# An antibody Fv on a bacterial tetratricopeptide repeat protein

The surface this antibody Fv covers on its target, a bacterial tetratricopeptide repeat protein, is built from several helices and a short connecting loop. It combines a hydrophobic patch with charged side chains and exposed backbone. The structures and binding effects described here, however plausible, are computed rather than measured.

Target sequence: MNLETFKASIAADTPPAATSCALQALWYDAKGQWDKAHELAQQEPDPIGAWVHAYLHRVEGDENNAGYWYKRADKPHSKAELSAEWDEISSALLAGD

Starting Fv: VH: EVQLLESGGRLVQPGGSLTLSCAASGFSISRYLMSWLRQAPGKGLEWVSGILRLFGIPYYAASVKGRFTISRDNSKNTLYLQMNSLTADDTAVYYCAKGAPGSENTNFLSYWGQGTLVTVSS VL: DIQMTQSPSTLSASVGDRVNITCRASQSIENELAWYQQKPGKAPKFLMYKASNLVTGVPSRFSGSGSGTEFTLTISSLQPDDFATYYCQHGYTPVLTFGQGTKVEIK

Predicted starting complex, target first:
């Protein structure tokens, strides 16, 4: 599935079938269900789990905790708009499918 | 300090149209789910519409779907509600509300404005 | 849509009374329930989230319980400031609904 289809799926009641915990975490973040997104990110192995985790802490405004998770993910601490980082991570994960 | 200020409420004839505005300060509306709610005189709270933080995806109560349009302008930090085909049942105080942080659930309404009165009367 | 039903609609109580307000969802919402307090002429105030967590600054005499379809707001010793209307609201889906409200009146 491509990024446009994944974004369109946010209108549905459940995430697309056969998506990883990391993709589902991003899907639930877009739905506004941060706790579920965070739980799913914790289930995803590092470094991918840490990258999504870092993004989610940026979403809640906890920049210090976000920095810890970016370091674990071996990613720079993003300063991009949150929607742009959501696109970046989703595109990377969808490309690996 | 978080502040939400609704404006644009006034007396409108049935079938008329009206746009409400909500000016936000102390936070960026791009980081939270934003909602409109209403309360008819002597009645309970009714959620009207919300707009998701990401991609501006709107949701509507069945009672307003197809007649109302929620939108936002992130550069002005302002939320809007375009209301069309108004009826007496739309008479209410309209509130703008900010979603709670994600860890509390963004669908909960952590801050509310003071409201703006819309009266639909012939 | 998920329907929220509160009971009672009106409750008369005295200062010092223990007050229970119930909220029932038409389907399981897990713990995704909020409570609000509203006084006449004022906007609602965010009181509790996720069924049992107090919002910062809310007095400890307020407590919440429940999960699934049944929830209770308890005020352990009613104070003069607590005479208000209370609403439950689910946050389980992006289409939100409120209970019809419970007015707590002085006896």
């Amino acid at each position: 599935m491509n990024l446009e289809t994944f974004k369109a799926s946010i209108a549905a009641d459940t995430p697309p079938a056969a998506t990883s915990c990391a993709l589902q975490a991003l899907w639930y973040d877009a739905k506004g269900q941060w706790d579920k997104a965070h739980e799913l990110a914790q289930q995803e192995p590092d470094p991918i789990g840490a990258w999504v985790h870092a993004y989610l802490h940026r979403v809640e405004g906890d920049e210090n905790n976000a920095g810890y998770w970016y370091k674990r993910a071996d990613k720079p601490h993003s300063k991009a708009e949150l929607s742009a980082e959501w696109d970046e991570i989703s595109s990377a994960l969808l490309a690996g499918d | 300090e978080v502040q939400l200020l609704e404006s644009g409420g006034r007396l409108v004839q049935p079938g008329g149209s009206l746009t409400l505005s909500c000016a936000a300060s102390g936070f960026s509306i791009s980081r939270y789910l934003m909602s409109w709610l209403r309360q008819a005189p002597g009645k309970g709270l009714e959620w009207v519409s919300g707009i998701l933080r990401l991609f501006g995806i709107p949701y509507y109560a069945a009672s307003v779907k197809g007649r109302f349009t929620i939108s936002r302008d992130n550069s002005k930090n302002t939320l809007y509600l375009q209301m069309n085909s108004l009826t007496a049942d739309d008479t209410a105080v309209y509130y703008c509300a900010k979603g709670a942080p994600g860890s509390e659930n963004t669908n909960f309404l952590s801050y509310w404005g003071q409201g703006t009165l819309v009266t639909v009367s012939s | 849509d998920i329907q929220m039903t509160q009971s009672p609609s009106t409750l008369s109580a005295s200062v010092g009374d223990r007050v229970n307000i119930t909220c029932r969802a038409s389907q399981s919402i897990e713990n995704e329930l909020a409570w609000y307090q509203q006084k006449p002429g004022k906007a609602p105030k965010f009181l509790m989230y996720k069924a049992s967590n107090l919002v910062t600054g809310v007095p400890s005499r307020f407590s919440g319980s429940g999960s699934g379809t049944e929830f209770t707001l308890t005020i352990s010793s009613l104070q003069p400031d607590d005479f208000a209307t209370y609403y439950c609201q689910h946050g389980y889906t992006p289409v939100l609904t409120f209970g019809q409200g419970t007015k707590v009146e002085i006896k």

Binder residues are marked HC (heavy chain) or LC (light chain), and unmarked residues belong to the target. Numbering runs sequentially along each chain and follows no antibody scheme.

At the start, CDR-H2 lies across target Ile10, Ala30 and Trp86, while CDR-H3 and the light chain meet the stretch from Gly32 to Asp35. Each mutant is compared with its parent, the best design up to that point.

## 1. HC Arg53Lys

The HC Arg53Lys mutant is predicted to bind less strongly than the parent. The CDR-H2 arginine forms a salt bridge with target Asp29, hydrogen-bonds to Tyr55 and rests against Val59. Lysine keeps the charge but lacks the broad guanidinium group, which may matter here. The mutant cannot be placed reliably, so that remains a guess.

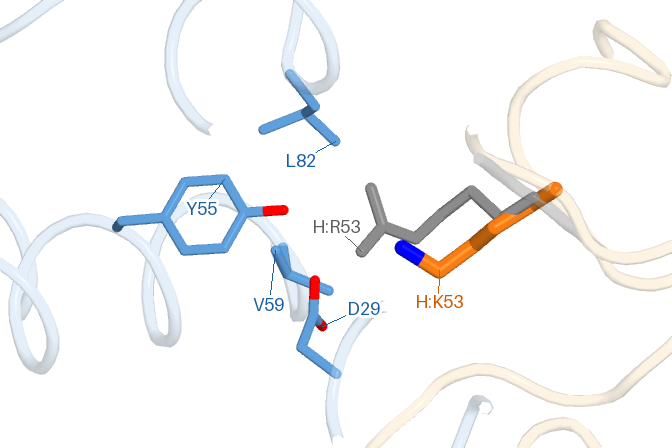
HC Arg53Lys near target Asp29, Tyr55 and Val59, with the old side chain gray, the new one orange and target residues blue. These views use one predicted model apiece and draw its polar contacts as dashes; some don't hold up in repeat predictions, and the text doesn't count them.

## 2. HC Leu52Phe

With HC Leu52Phe, the Fv is expected to be a far looser binder than the parent. This CDR-H2 leucine lies against target Lys31, whose long aliphatic stem suits a hydrophobic partner. A rigid ring may fit poorly there, although the modelled complex is too uncertain to show it.

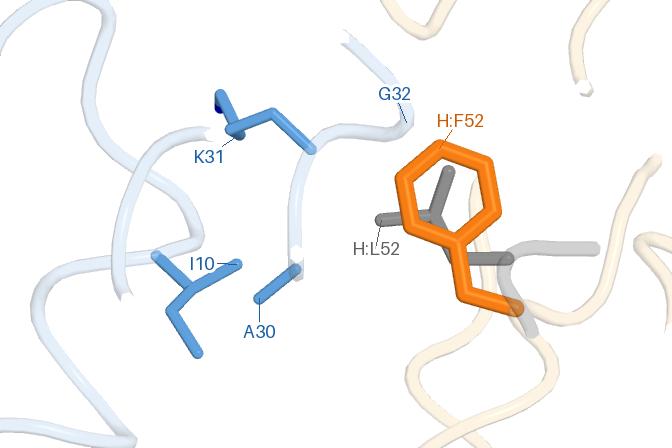
HC Leu52Phe beside target Ala30, Lys31 and Gly32.

## 3. HC Leu52Val

If the binder takes HC Leu52Val, the complex is predicted to form far less readily. Again there is no trustworthy arrangement to inspect. With both a larger and a smaller hydrophobe losing, leucine's particular shape seems to matter beside target Lys31.

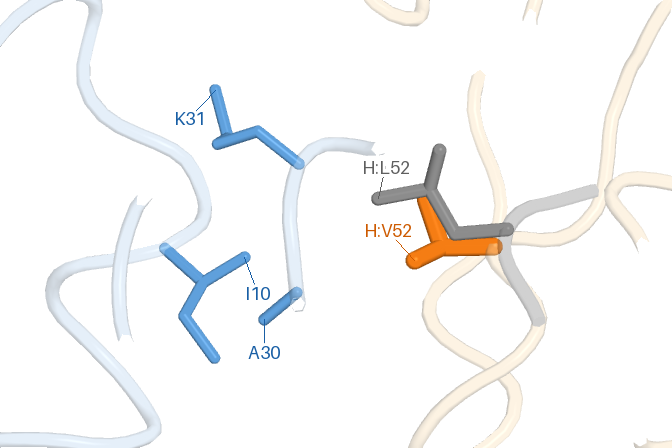
HC Leu52Val with target Ile10, Ala30 and Lys31.

## 4. LC Glu32Tyr

What LC Glu32Tyr does is boost predicted binding. The CDR-L1 glutamate has no persistent contact with the target, whereas tyrosine just brushes Gln33, Asp35 and Lys36. Such light contact does not explain the gain well. This mutant becomes the parent.

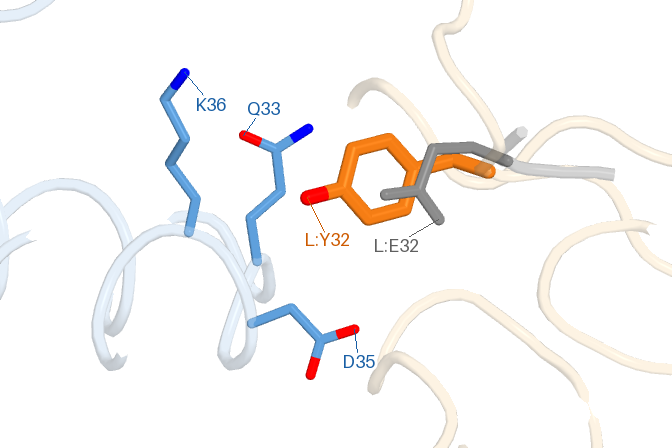
LC Glu32Tyr next to target Gln33, Asp35 and Lys36.

## 5. HC Leu54Phe

The HC Leu54Phe mutant binds less strongly than the parent in the calculation. The CDR-H2 leucine nestles among target Ala30, Ser83 and Trp86, while phenylalanine meets only Leu82 and Ser83. HC Arg53 shifts further onto Asp29, leaving Tyr55 and Val59, and HC Arg31 loses its hydrogen bond to the Arg58 backbone. The ring probably cannot occupy leucine's seat and disturbs its neighbours.

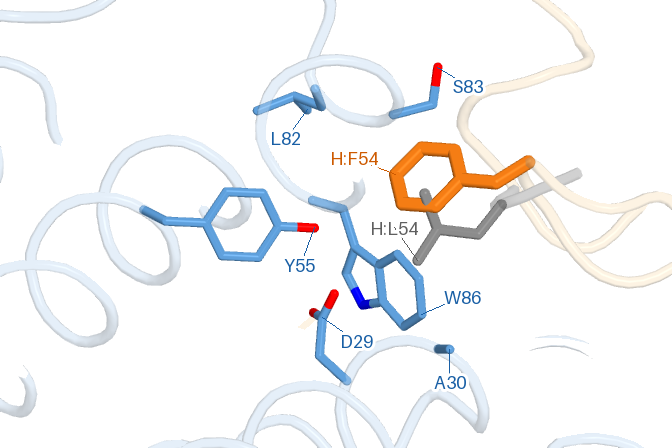
HC Leu54Phe among target Ala30, Leu82, Ser83 and Trp86.

## 6. HC Ser103Asn

HC Ser103Asn gives about as tight a predicted binder as the parent. In CDR-H3, serine only grazes target Trp34, Asp35 and Glu60, and asparagine grazes Trp34 and Glu60. HC Leu54 picks up contact with Asp29, to no evident benefit. Position 103 looks peripheral, and serine stays.

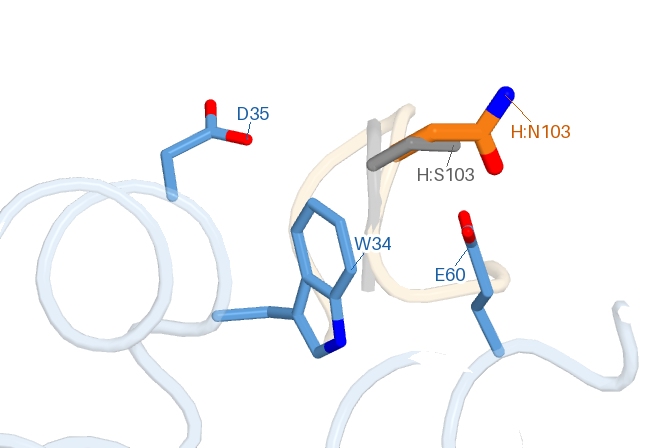
HC Ser103Asn near target Trp34, Asp35 and Glu60.

## 7. HC Thr106Glu

With HC Thr106Glu, the complex is expected to form far more readily. The CDR-H3 threonine hydrogen-bonds to the backbone of target Gly32. Glutamate instead lies along Gly32 and Trp34 and hydrogen-bonds to the Trp34 backbone. Its reach and carboxylate plausibly outweigh the cost of approaching the like-charged Asp29.

Elsewhere, HC Arg31 gains a hydrogen bond to the Val59 backbone, HC Phe55 reaches Ala30, and HC Arg53 trades Tyr55 and Val59 for the Asp29 backbone. The mutation is carried forward.

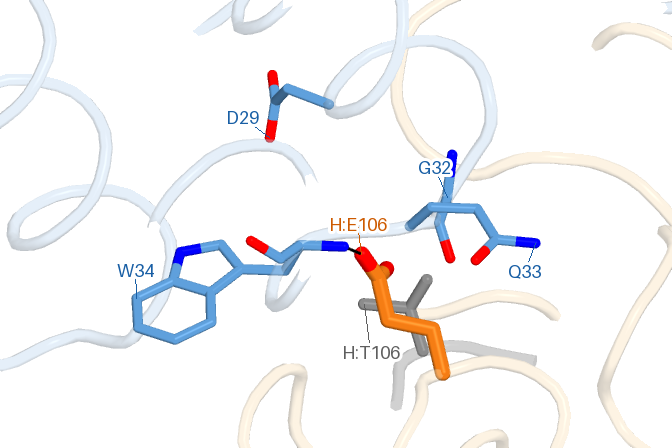
HC Thr106Glu with target Asp29, Gly32 and Trp34.

## 8. HC Glu106Gly

HC Glu106Gly sharply reduces predicted binding. Glycine hardly reaches target Gly32 and gives up both the packing and the hydrogen bond at Trp34. HC Asn105 moves against Trp34 and HC Asn107 bonds to the Lys31 backbone, but they evidently cannot replace the glutamate, which is retained.

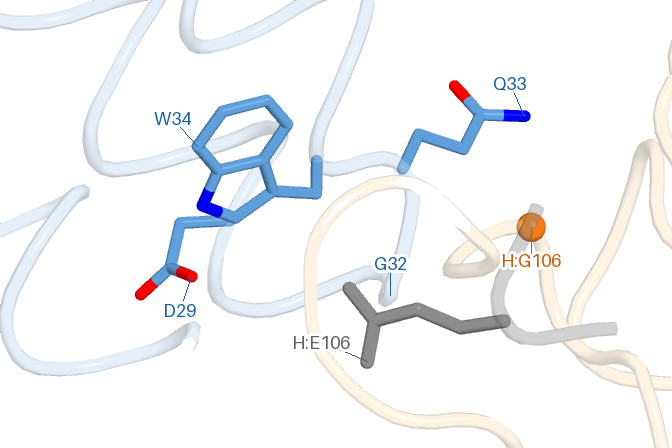
HC Glu106Gly beside target Gly32, Gln33 and Trp34.

## 9. LC Tyr32Asp

The LC Tyr32Asp mutant is computed to bind about as strongly as the parent. The tyrosine by now hydrogen-bonds to target Asp35, and aspartate replaces that bond with a close approach of like charges. The contacts do not explain why this costs so little, but it argues against crediting the earlier gain here simply to removing an acid. Tyrosine stays.

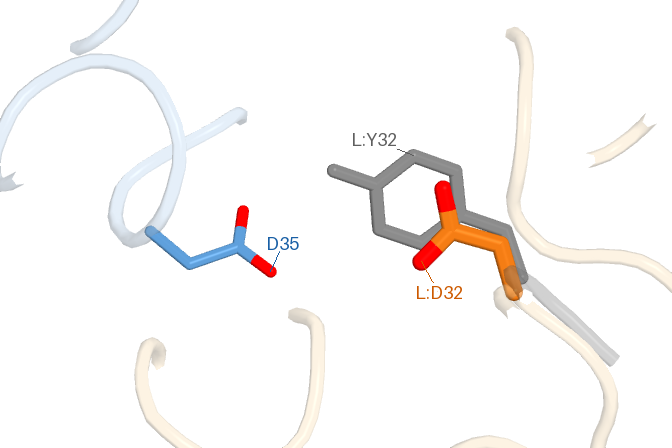
LC Tyr32Asp next to target Asp35.

## 10. HC Leu52Ala

HC Leu52Ala yields a looser predicted binder than the parent. Alanine falls short of target Lys31, and the hydrogen bonds from HC Tyr59 to Lys31 and from HC Glu106 to Trp34 also disappear. Leucine may therefore help seat the surrounding loops. Size alone is a poor guide, since alanine costs less than valine did on an earlier parent.

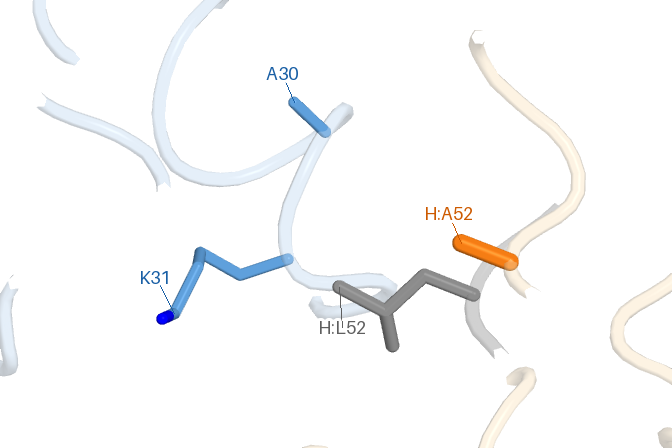
HC Leu52Ala beside target Ala30 and Lys31.

## 11. HC Arg31Met + LC Tyr32Arg

If the binder takes HC Arg31Met + LC Tyr32Arg, the complex is predicted to form less readily. In CDR-H1, arginine hydrogen-bonds to the backbone of target Arg58 and Val59, whereas methionine only leans on Leu82. The new LC arginine loses tyrosine's bond to Asp35 and merely skims Gln33, Asp35 and Lys36. The lost backbone bonds are a reasonable suspect, but the two effects cannot be separated.

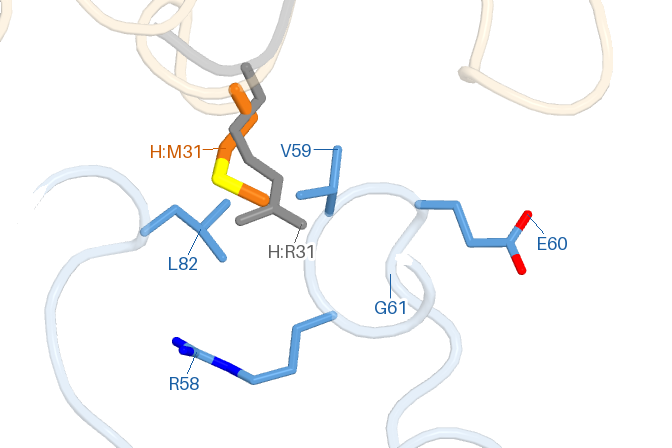
HC Arg31Met near target Arg58, Val59 and Leu82.

## 12. HC Glu106Pro

What HC Glu106Pro does is reduce expected binding. Proline still contacts target Gly32 and Trp34 but makes no hydrogen bond to the Trp34 backbone. HC Arg31, Arg53 and Phe55 also lose the contacts that arrived with glutamate. The penalty is smaller than with glycine, suggesting that packing and hydrogen bonding both contribute.

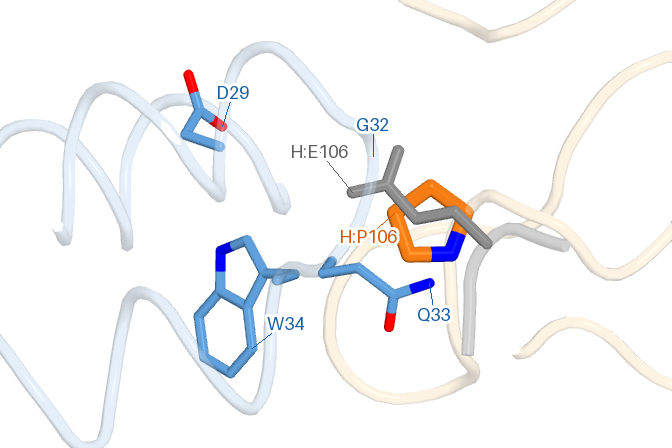
HC Glu106Pro with target Asp29, Gly32 and Trp34.

## 13. HC Leu54Val

The HC Leu54Val mutant is predicted to bind far less strongly than the parent. Valine keeps target Ala30, Ser83 and Trp86 but misses Leu82, which leucine now touches. HC Leu52 also leaves Lys31, HC Phe55 leaves Ala30, and HC Glu106 loses its hydrogen bond. A shorter, beta-branched side chain seems to unsettle the wider interface.

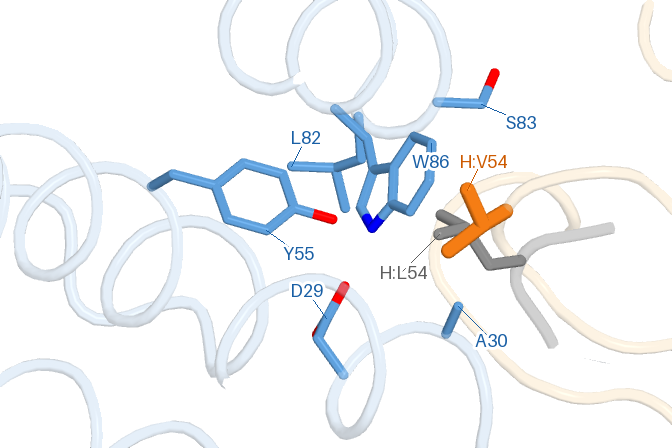
HC Leu54Val among target Ala30, Leu82, Ser83 and Trp86.

## 14. HC Leu54Tyr + HC Glu106Asp

HC Leu54Tyr + HC Glu106Asp makes a looser binder than the parent in the model. Like phenylalanine, tyrosine meets target Leu82 and Ser83 but abandons Ala30 and Trp86. Aspartate keeps the Gly32 contact and the Trp34 backbone bond but no longer packs against Trp34. HC Ser103 gains contact with Trp34 and a bond to Glu60, while HC Arg31 loses Val59. Either mutation could account for the decline.

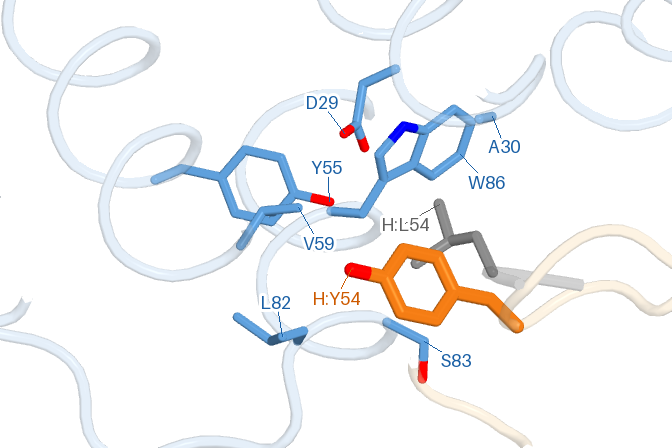
HC Leu54Tyr near target Ala30, Leu82, Ser83 and Trp86.

## 15. HC Leu33Asn + HC Asn105Ser

With HC Leu33Asn + HC Asn105Ser, the complex is expected to form more readily. The CDR-H1 leucine has no lasting target contact, whereas asparagine hydrogen-bonds to the Gly32 backbone. In CDR-H3, HC Asn105 skims Gln33 and Asp35, and serine skims only Asp35. HC Glu106 also no longer crowds Asp29. The new bond and eased repulsion could both help, though neither mutation is tested alone. Both enter the parent.

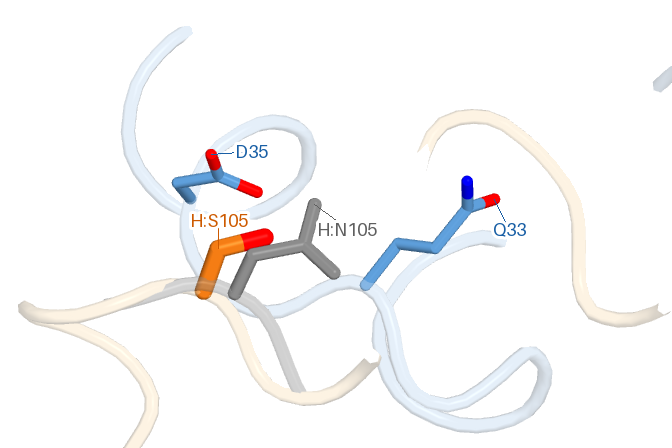
HC Asn105Ser next to target Gln33 and Asp35.

## 16. HC Arg53Tyr

HC Arg53Tyr greatly weakens predicted binding. Arginine holds target Asp29 through a salt bridge and a backbone hydrogen bond. Tyrosine still hydrogen-bonds to Asp29 and touches Leu82, but offers no countercharge. Like charges now approach between HC Glu106 and Asp29 and between HC Arg31 and Arg58, while HC Asn33 and Leu52 lose their contacts. Taken with the lysine result, this suggests the site needs both arginine's charge and its geometry.

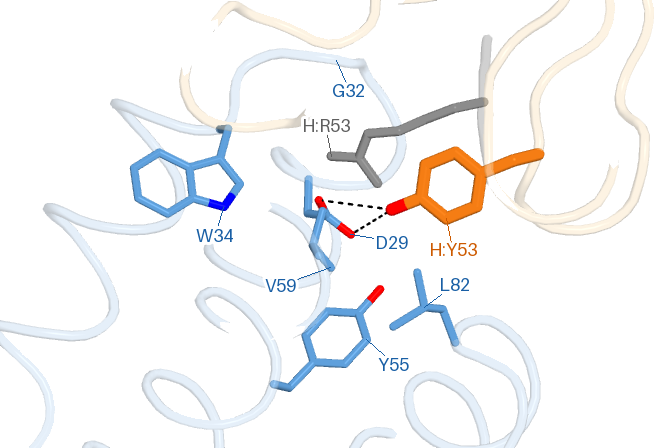
HC Arg53Tyr with target Asp29, Tyr55 and Leu82.

## What the target wants

The best design is mutant 15, carrying HC Leu33Asn + HC Asn105Ser + HC Thr106Glu + LC Glu32Tyr. It is predicted to bind far more strongly than the starting Fv, with a confidently modelled interface.

Final Fv: VH: EVQLLESGGRLVQPGGSLTLSCAASGFSISRYNMSWLRQAPGKGLEWVSGILRLFGIPYYAASVKGRFTISRDNSKNTLYLQMNSLTADDTAVYYCAKGAPGSESENFLSYWGQGTLVTVSS VL: DIQMTQSPSTLSASVGDRVNITCRASQSIENYLAWYQQKPGKAPKFLMYKASNLVTGVPSRFSGSGSGTEFTLTISSLQPDDFATYYCQHGYTPVLTFGQGTKVEIK

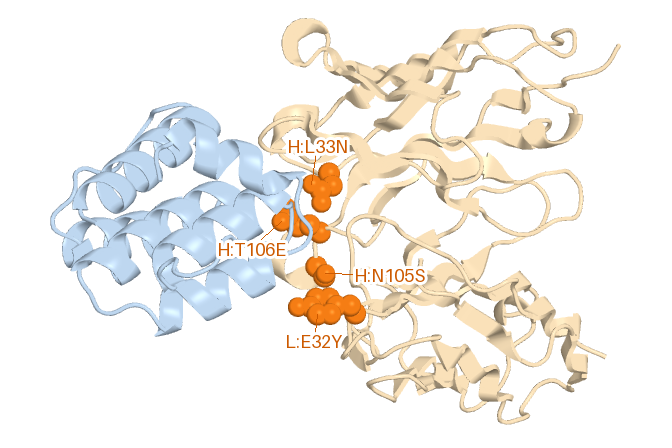
The whole final complex, with the target pale blue, the binder pale orange and side chains that differ from the start as orange spheres.

The predictions favor keeping the CDR-H2 core: HC Leu52 against target Lys31, HC Arg53 paired with Asp29, and HC Leu54 among Ala30, Leu82, Ser83 and Trp86. HC Phe55, Ile57 and Tyr59 extend that surface but are never varied.

Around this core, they favor polar side chains that reach the target's backbone. The clearest case is HC Glu106, which both packs against Trp34 and hydrogen-bonds to its backbone. HC Arg31 at Arg58 and Val59 and HC Asn33 at Gly32 follow the pattern, although they are changed only in double mutants. The edge looks more forgiving, accepting serine or asparagine at HC 103 and tyrosine or aspartate at LC 32, beside the untested salt bridge from LC Lys50 to Asp35.

On these predictions, the things to avoid are aromatic or shortened side chains at HC 52 and 54, lysine or tyrosine at HC 53, and residues at HC 106 that give up the hold on Trp34.